The target is a bacterial phosphoglyceromutase.

Target sequence: MKQLLMAAVLTLTGNILHAAEHVVLITIDGVRWQEAFRGLDRELALDDEYSERQQELLDLFWHDDANQRASLVMPFIHHTVMHQGVVVGNRDLGSCARLTNDYNFSYPGYNEILSGVINDDINSNAKRPNPEKTFLELLSANEQFGGRMAAFGSWDVFPYIYNTERSGIPVNVGPLAAPLTDFEHTLNLLHRDISAHWPTVRHDAFTHHYALSWLRERRPRVVHIAYGEPDDFAHDGRYDEYVLATRRVDRFVEEVWSTLQDIDGYRDNTVMFVTVDHGRGETPRDSWMHHASERAVQQYMQSLAQRFPQGIEGSDAIWMAALGPGVPASGQITTEECLTADRIAATLMTLLGEDPAKYNAVMGRVMREFLP

Starting minibinder: MKRKLEEYSEEELIKIFDDFLVKYGIDFSSLKVNEDPEEAFAEFADEEKDIDYENAKEEFYELWFDDGVFYNAYK

Predicted structure:
């Protein structure tokens, strides 16, 4: 009688306690679902306007079978996450993930992912402090999370997206202010000596290695890592560099996962969630460089309206991939309705064992597809 | 433009840059962000009619070069 009652109580409380201790959110700026699930676009790869390294692209990334072709670009997503977690966004299989914000560019996309709240006043990439609270900021009010959050980005707007003055969230987009190791000192030296070719960005290699060092040395509960090079090269009209950067980010994602598995306390105790902040065009061909909704071009980006008066179809087409404790090994999934980026924040909070409604009742609802 | 560039907020600079492109009929979708600004402008100016070429060129270089505003605007 006593042991049976104890077993029943433990069973009920045990079901409530299937939470991960840690979350790593990875965002990849502007990688199309087409490269993620179709792989190399042969027409873009062989177009002299967009690709100089054409034979190299074919040698690395071409295969007649679409699934094998996609796995050459993103082998970690296809060989590991496909089998151990959940993947959504392959529209060729009827799998749909999309943005809700109806602007379909970076700042609104990051706010939708991070806050779970759509705000029509977030309509510009300007360095304006975000009026919405990210889920990291919401969690930071809880003593169990406070001081155990960090974000790493390749875009100098991230401190404003996180409103660091209000939130106090550490956001690294440049040299580390307080390096702890010889490696971090060396990263700072190299970062100072190696210029990015854009004044507002940095190479993803810096973002990646600062984030890995932080995971090893400071053991945060929640980390956001935002890779940006694919979008930068797409805007440069360099399809060859865009695909190569996408392959490099897939390797970075694998290295993050491997690092988490090598650390006691992270191993079997961390959810990694990978997504993109927006898609890009497909048709006409030149739209691959760009992304904006009809609303965005008509109201805020009228210089794009000359070519794309109805916006750029595919700009809202995102994808999601996740694995770790509580995430089922469902593989590629389909749903009756598209999954939406505004639901990510609540899903990650739930995977951490928190009730999102107690923090912000108007967040997008949890995605049950990513829960046990 | 009545003020020095550094007197504008970034939101204002983004709008000024977008308005400049519209004013001179420059289609941003044809620009490649890593291009030399002089070559990029020369390509579009050759395609345009009835623009004040020298004034437009000076205004374009100022917006393109100084702040990277166009990189962030459409990212």
């Amino acid at each position: 009688m006593k042991q049976l009652l104890m077993a029943a109580v433990l069973t009920l409380t045990g079901n409530i306690l299937h939470a991960a201790e840690h979350v790593v959110l990875i965002t990849i700026d502007g990688v199309r679902w087409q490269e993620a699930f179709r792989g190399l676009d042969r027409e873009l790869a062989l177009d002299d306007e967009y690709s100089e390294r054409q034979q190299e692209l074919l040698d690395l990334f071409w295969h007649d079978d679409a699934n094998q072709r996609a796995s050459l670009v993103m082998p970690f997503i296809h060989h590991t996450v496909m089998h151990q977690g959940v993947v959504v966004g392959n529209r060729d299989l009827g799998s749909c993930a999309r943005l809700t914000n109806d602007y379909n560019f970076s700042y609104p996309g990051y706010n939708e992912i991070l806050s779970g709240v759509i705000n029509d006043d977030i309509n510009s990439n300007a360095k304006r402090p975000n009026p919405e609270k990210t889920f990291l900021e919401l969690l930071s009010a809880n003593e169990q999370f406070g001081g155990r959050m960090a974000a790493f980005g390749s875009w100098d707007v991230f401190p404003y997206i996180y409103n660091t003055e209000r939130s106090g969230i550490p956001v690294n987009v440049g040299p580390l202010a307080a390096p702890l190791t010889d490696f971090e000192h060396t990263l700072n030296l190299l970062h100072r000596d190696i210029s990015a070719h854009w004044p507002t960005v940095r190479h993803d290699a810096f973002t990646h290695h600062y984030a890995l060092s932080w995971l090893r040395e400071r053991r945060p509960r929640v980390v956001h890592i935002a890779y940006g090079e694919p979008d930068d090269f797409a805007h440069d009209g360099r399809y060859d560099e865009y695909v190569l950067a996408t392959r490099r980010v897939d390797r970075f994602v694998e290295e993050v996962w491997s690092t988490l598995q090598d650390i006691d306390g992270y191993r079997d105790n961390t959810v990694m969630f990978v997504t993109v902040d927006h898609g890009r065009g497909e048709t006409p061909r030149d739209s691959w460089m760009h992304h904006a909704s009809e609303r965005a071009v008509q109201q805020y980006m009228q210089s794009l309206a000359q070519r794309f008066p109805q916006g750029i179809e595919g700009s809202d087409a995102i994808w999601m991939a996740a694995l770790g404790p509580g995430v089922p090994a469902s593989g590629q999934i389909t749903t009756e309705e598209c999954l939406t980026a505004d639901r990510i924040a609540a899903t990650l909070m739930t995977l951490l064992g928190e009730d999102p409604a107690k923090y912000n009742a108007v967040m997008g609802r949890v995605m049950r597809e990513f829960l046990p | 433009m009545k003020r020095k560039l550094e007197e504008y907020s970034e939101e204002e600079l983004i709008k000024i840059f977008d308005d400049f492109l519209v004013k001179y009929g420059i289609d941003f979708s044809s620009l490649k962000v890593n291009e030399d600004p002089e070559e990029a402008f020369a390509e579009f100016a050759d395609e345009e009619k009835d623009i004040d070429y020298e004034n437009a060129k000076e205004e374009f270089y100022e917006l393109w070069f100084d702040d990277g505003v166009f990189y962030n605007a459409y990212k």

All structures and binding effects here were computed rather than measured, and they may be mistaken.

Changing binder Asn72 to Phe, in helix 4, was predicted to destabilize the complex. Asn72 had hydrogen-bonded to target Trp155 and Thr200, and through its backbone to Asn125, while the variant had no reliable docked position. The site probably needs a small polar amide, whose bonds a phenyl ring cannot make.

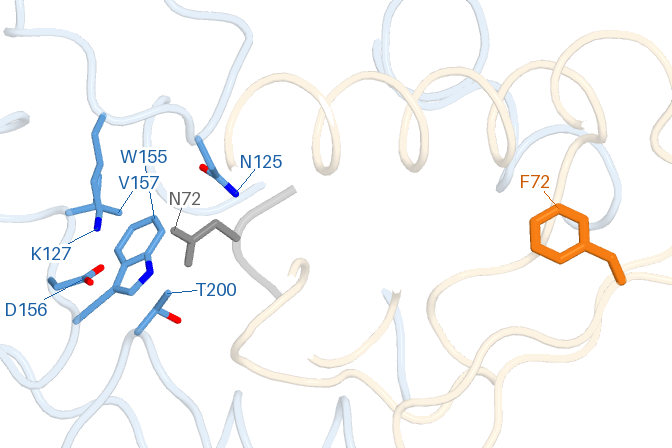
Binder Asn72 to Phe near target Asn125, Trp155 and Thr200, with the old side chain gray, the new one orange and target residues blue. Here and below, any dashes link polar atoms that lie close in one sampled model; the discussion ignores those that don't recur across predictions.

Phe65 to Tyr, in helix 3, outperformed the starting design in silico. The Phe had made no lasting contact, whereas the Tyr rested against target Trp198 and Pro199. Aromatic rings suit such flat surfaces, and the hydroxyl may help at an exposed edge. Binder Phe28 lost touch with target Leu304, and binder Tyr71 with Pro199. Tyr65 was carried forward.

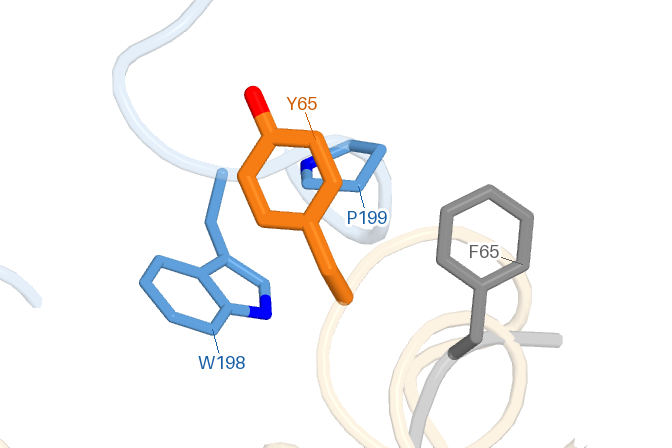
Binder Phe65 to Tyr beside target Trp198 and Pro199.

Glu10 to Ala in helix 1, together with Lys32 to Glu in a loop, was predicted to be very damaging. Glu10 had lain against target Ala126 and Lys127 and hydrogen-bonded to the Lys127 backbone, and Lys32 had formed a salt bridge with target Asp236. Ala cannot make that hydrogen bond, and Glu32 would face a like charge. Either could explain why the variant could not be placed with confidence.

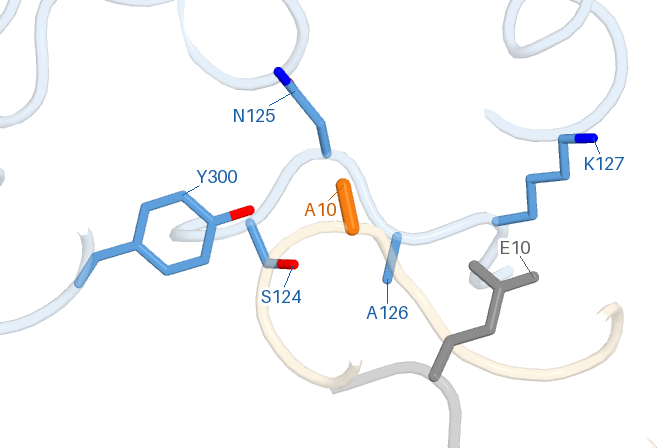
Binder Glu10 to Ala near target Ala126 and Lys127.

The calculation strongly disfavored Glu10 to Asp with Asp18 to Val, both in helix 1. Asp18 had hydrogen-bonded to target Ser303 and to the backbone of Gln302 and Ser303, which a Val side chain cannot do. Asp10 kept the charge but may have been too short to reach Lys127. No dependable binding mode emerged, and the two effects could not be separated.

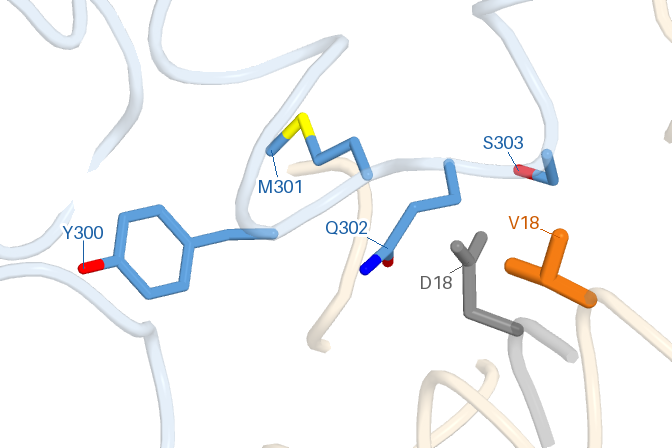
Binder Asp18 to Val near target Met301, Gln302 and Ser303.

Lys15 to Thr in helix 1, plus Ala73 to Val in helix 4, underperformed by a wide margin in silico. Lys15 had only grazed target Gln302, and Ala73 had brushed Asn125 and Met301, so the old contacts hardly explain the uncertain docking. Both replacements are beta-branched and may have strained their helices.

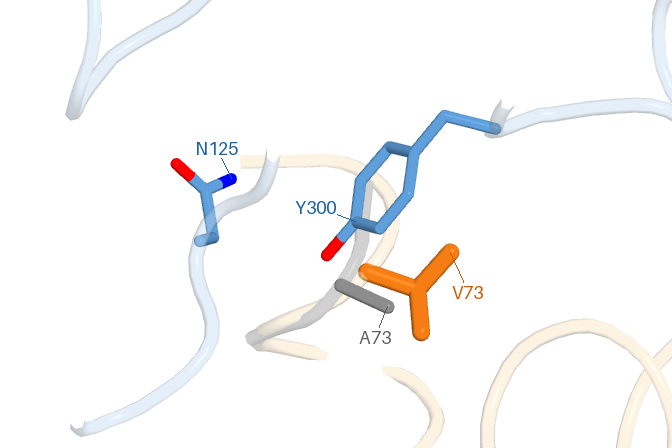
Binder Ala73 to Val near target Asn125 and Tyr300.

Lys15 to Arg, paired with the loop change Asp27 to Glu, was predicted to stabilize the complex. Arg15 lay against target Tyr300 and hydrogen-bonded to the Gln299 backbone. Asp27 had scarcely reached target Ser303, but Glu27 hydrogen-bonded to His290. The backbone of binder Tyr74 also gained a bond to target His235. Longer side chains of the same charge seemed to bridge the gaps, though neither change was tested alone. Both were kept.

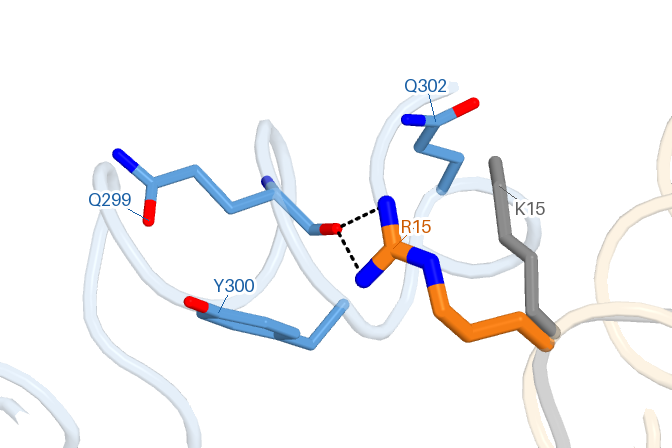
Binder Lys15 to Arg near target Gln299, Tyr300 and Gln302.

Combining Glu10 to Leu with Tyr74 to Gln, in the binder's tail, was predicted to destabilize the complex severely. Leu cannot supply the Glu10 hydrogen bond to target Lys127, and Gln lacks the ring that Tyr74 had set against Met301. Either loss might account for the absence of a convincing docked structure.

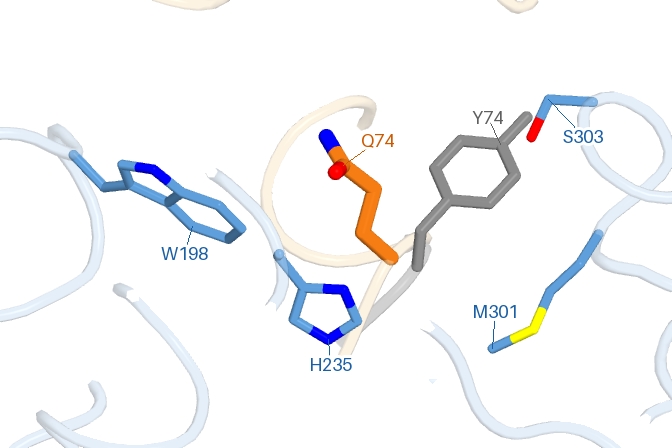
Binder Tyr74 to Gln near target His235 and Met301.

Asn72 to Trp with Tyr74 to Phe was heavily disfavored by the calculation. In the best design so far, Asn72 hydrogen-bonded to target Trp155, Asp156 and Thr200, and the variant again lacked a trustworthy placement. Phe74 preserved the ring and dropped only a hydroxyl. Given the earlier Phe72 result, bulk at position 72 was the likelier cause.

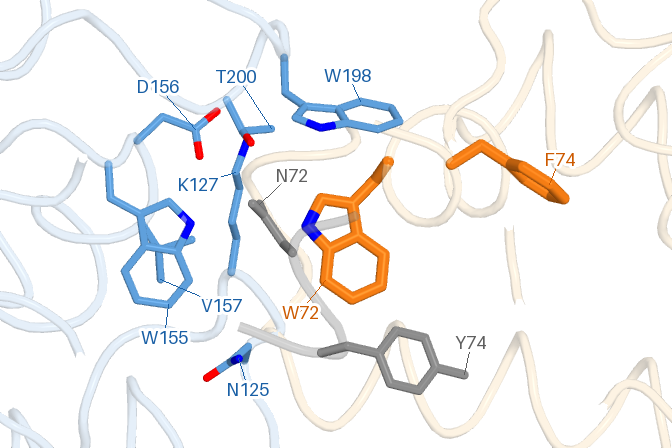
Binder Asn72 to Trp and Tyr74 to Phe, with target Trp155, Asp156, Trp198 and Thr200.

Asp50 to Gly in a loop, along with Lys57 to Arg in helix 3, was predicted to be advantageous. Neither position touched the target consistently, before or after. Binder Lys32 regained its salt bridge to target Asp236, while Tyr74 lost its bond to His235. These contacts offer no clear explanation, and the effect may have come through the binder's own fold. Both changes stayed.

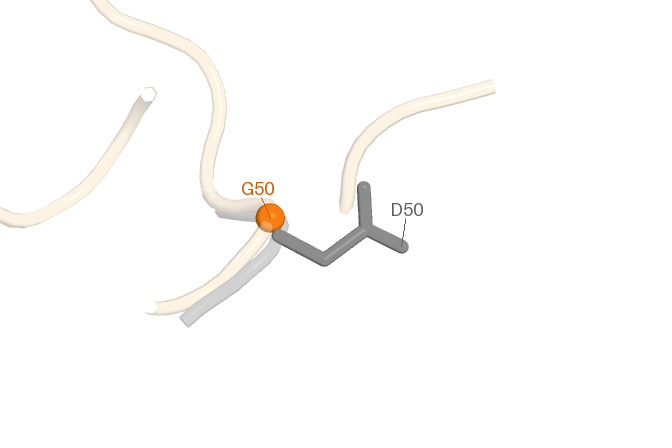
Binder Asp50 to Gly, with no target residue close enough to draw.

Ala73 to Glu with Lys75 to Leu, at the binder's C-terminus, was predicted to be highly damaging. Lys75 had formed salt bridges with target Asp231 and Asp232, lain against Trp155 and Trp198, and bonded through its backbone to Ser106 and Asn125. The Ala73 backbone had bonded to target Tyr300. No credible arrangement was found for the variant. Losing the positive charge beside the aspartates was a plausible cause, although Glu73 may also have crowded its site.

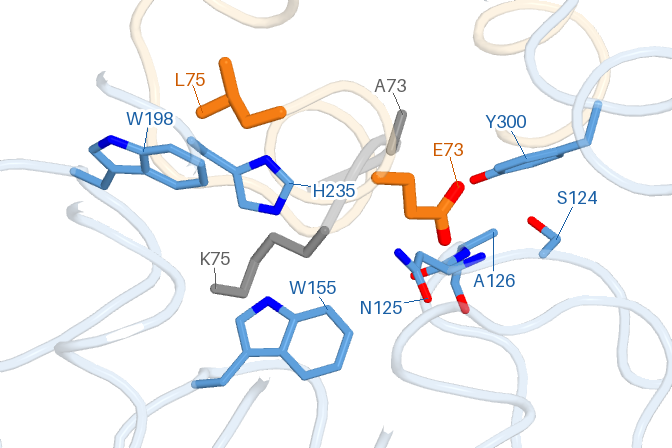
Binder Lys75 to Leu and Ala73 to Glu near target Asn125, Trp155, Trp198 and Tyr300.

Phe28 to Leu in a loop, with Pro37 to Leu in helix 2, outperformed the best design so far in silico. Leu28 restored the hydrophobic contact with target Leu304, perhaps fitting more easily than the ring, while position 37 still had no stable contact. Binder Ser29 reached target Met289, and the Asp67 backbone bonded to Lys127. Binder Ile14, Lys32 and Asn72 lost contact with Tyr300, Asp236 and Asp156, respectively. The gain belonged to the pair, and both were retained.

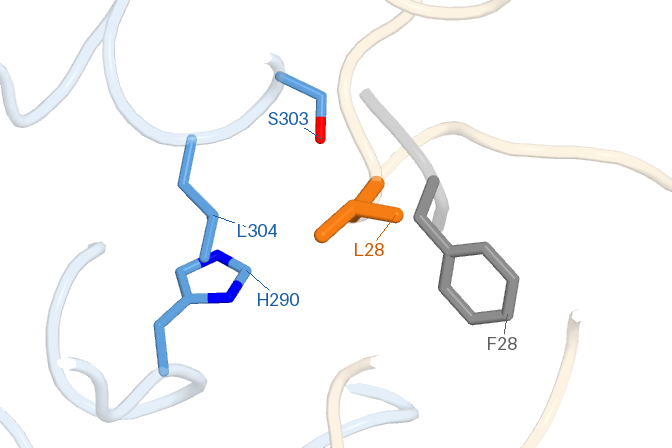
Binder Phe28 to Leu near target His290, Ser303 and Leu304.

Glu11 to Arg with Arg15 to Lys, both in helix 1, was predicted to destabilize the complex greatly. Glu11 had touched target Ala126 and formed a salt bridge with Arg128, whereas Arg11 merely skimmed Asn123, probably repelled by Arg128. Lys15 gave up the Tyr300 contact and only grazed Gln302. Binder Glu10 and Ile14 also lost packing against Lys127 and Ala126, which a new contact between binder Trp64 and target Pro199 evidently did not offset.

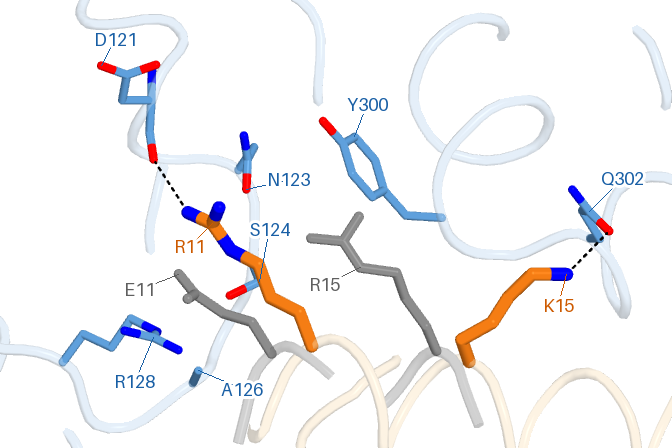
Binder Glu11 to Arg and Arg15 to Lys near target Asn123, Arg128, Tyr300 and Gln302.

Asp18 to Glu with Tyr65 to Ile underperformed badly in silico. Glu18 kept the hydrogen bonds to target Gln302 and Ser303 but no longer packed against Ser303, and Ile65 hardly reached Pro199. Despite some gains elsewhere, binder Leu28, Asp67 and Tyr71 lost their links to target Leu304, Lys127 and Asp232. Either the longer acid or the missing ring may have shifted the binder.

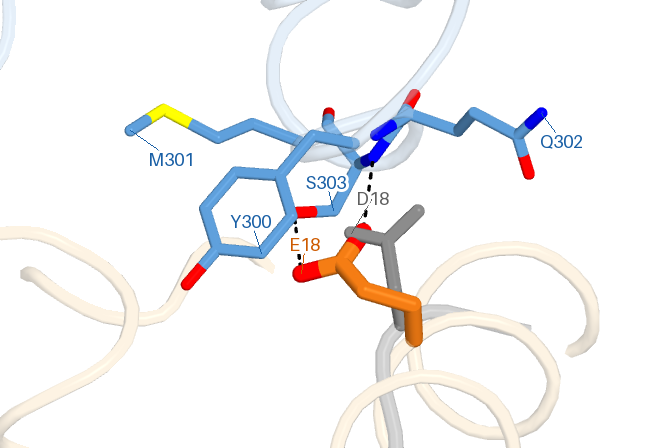
Binder Asp18 to Glu near target Met301, Gln302 and Ser303.

The best design overall was the Leu28 and Leu37 variant, which also carried Arg15, Glu27, Gly50, Arg57 and Tyr65. The calculation favored it strongly over the start and modelled its interface confidently.

Final sequence: MKRKLEEYSEEELIRIFDDFLVKYGIELSSLKVNEDLEEAFAEFADEEKGIDYENAREEFYELWYDDGVFYNAYK

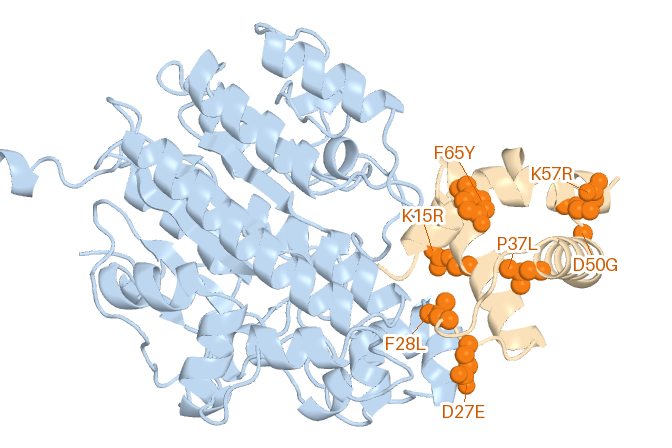
The final complex, with the target pale blue, the binder pale orange and side chains that differ from the start as orange spheres.

For this target, the predictions favor acids along binder helix 1: Glu10 at the target's Lys127 backbone, Glu11 opposite Arg128, and Asp18 at Gln302 and Ser303. At the binder's other end, they favor a small polar Asn72 by target Trp155 and Thr200, and a positive Lys75 by Asp231 and Asp232. Packing comes from binder Tyr65 and Tyr71 at target Trp198 and Pro199, Arg15 at Tyr300, Tyr74 at Met301, and Leu28 at Leu304.

The predictions argue against an aromatic ring at binder position 72. On weaker evidence, since these changes came in pairs, they also disfavor altering the helix 1 acids, removing the charge at 75, replacing Tyr65 with Ile, changing Tyr74, or enlarging Ala73.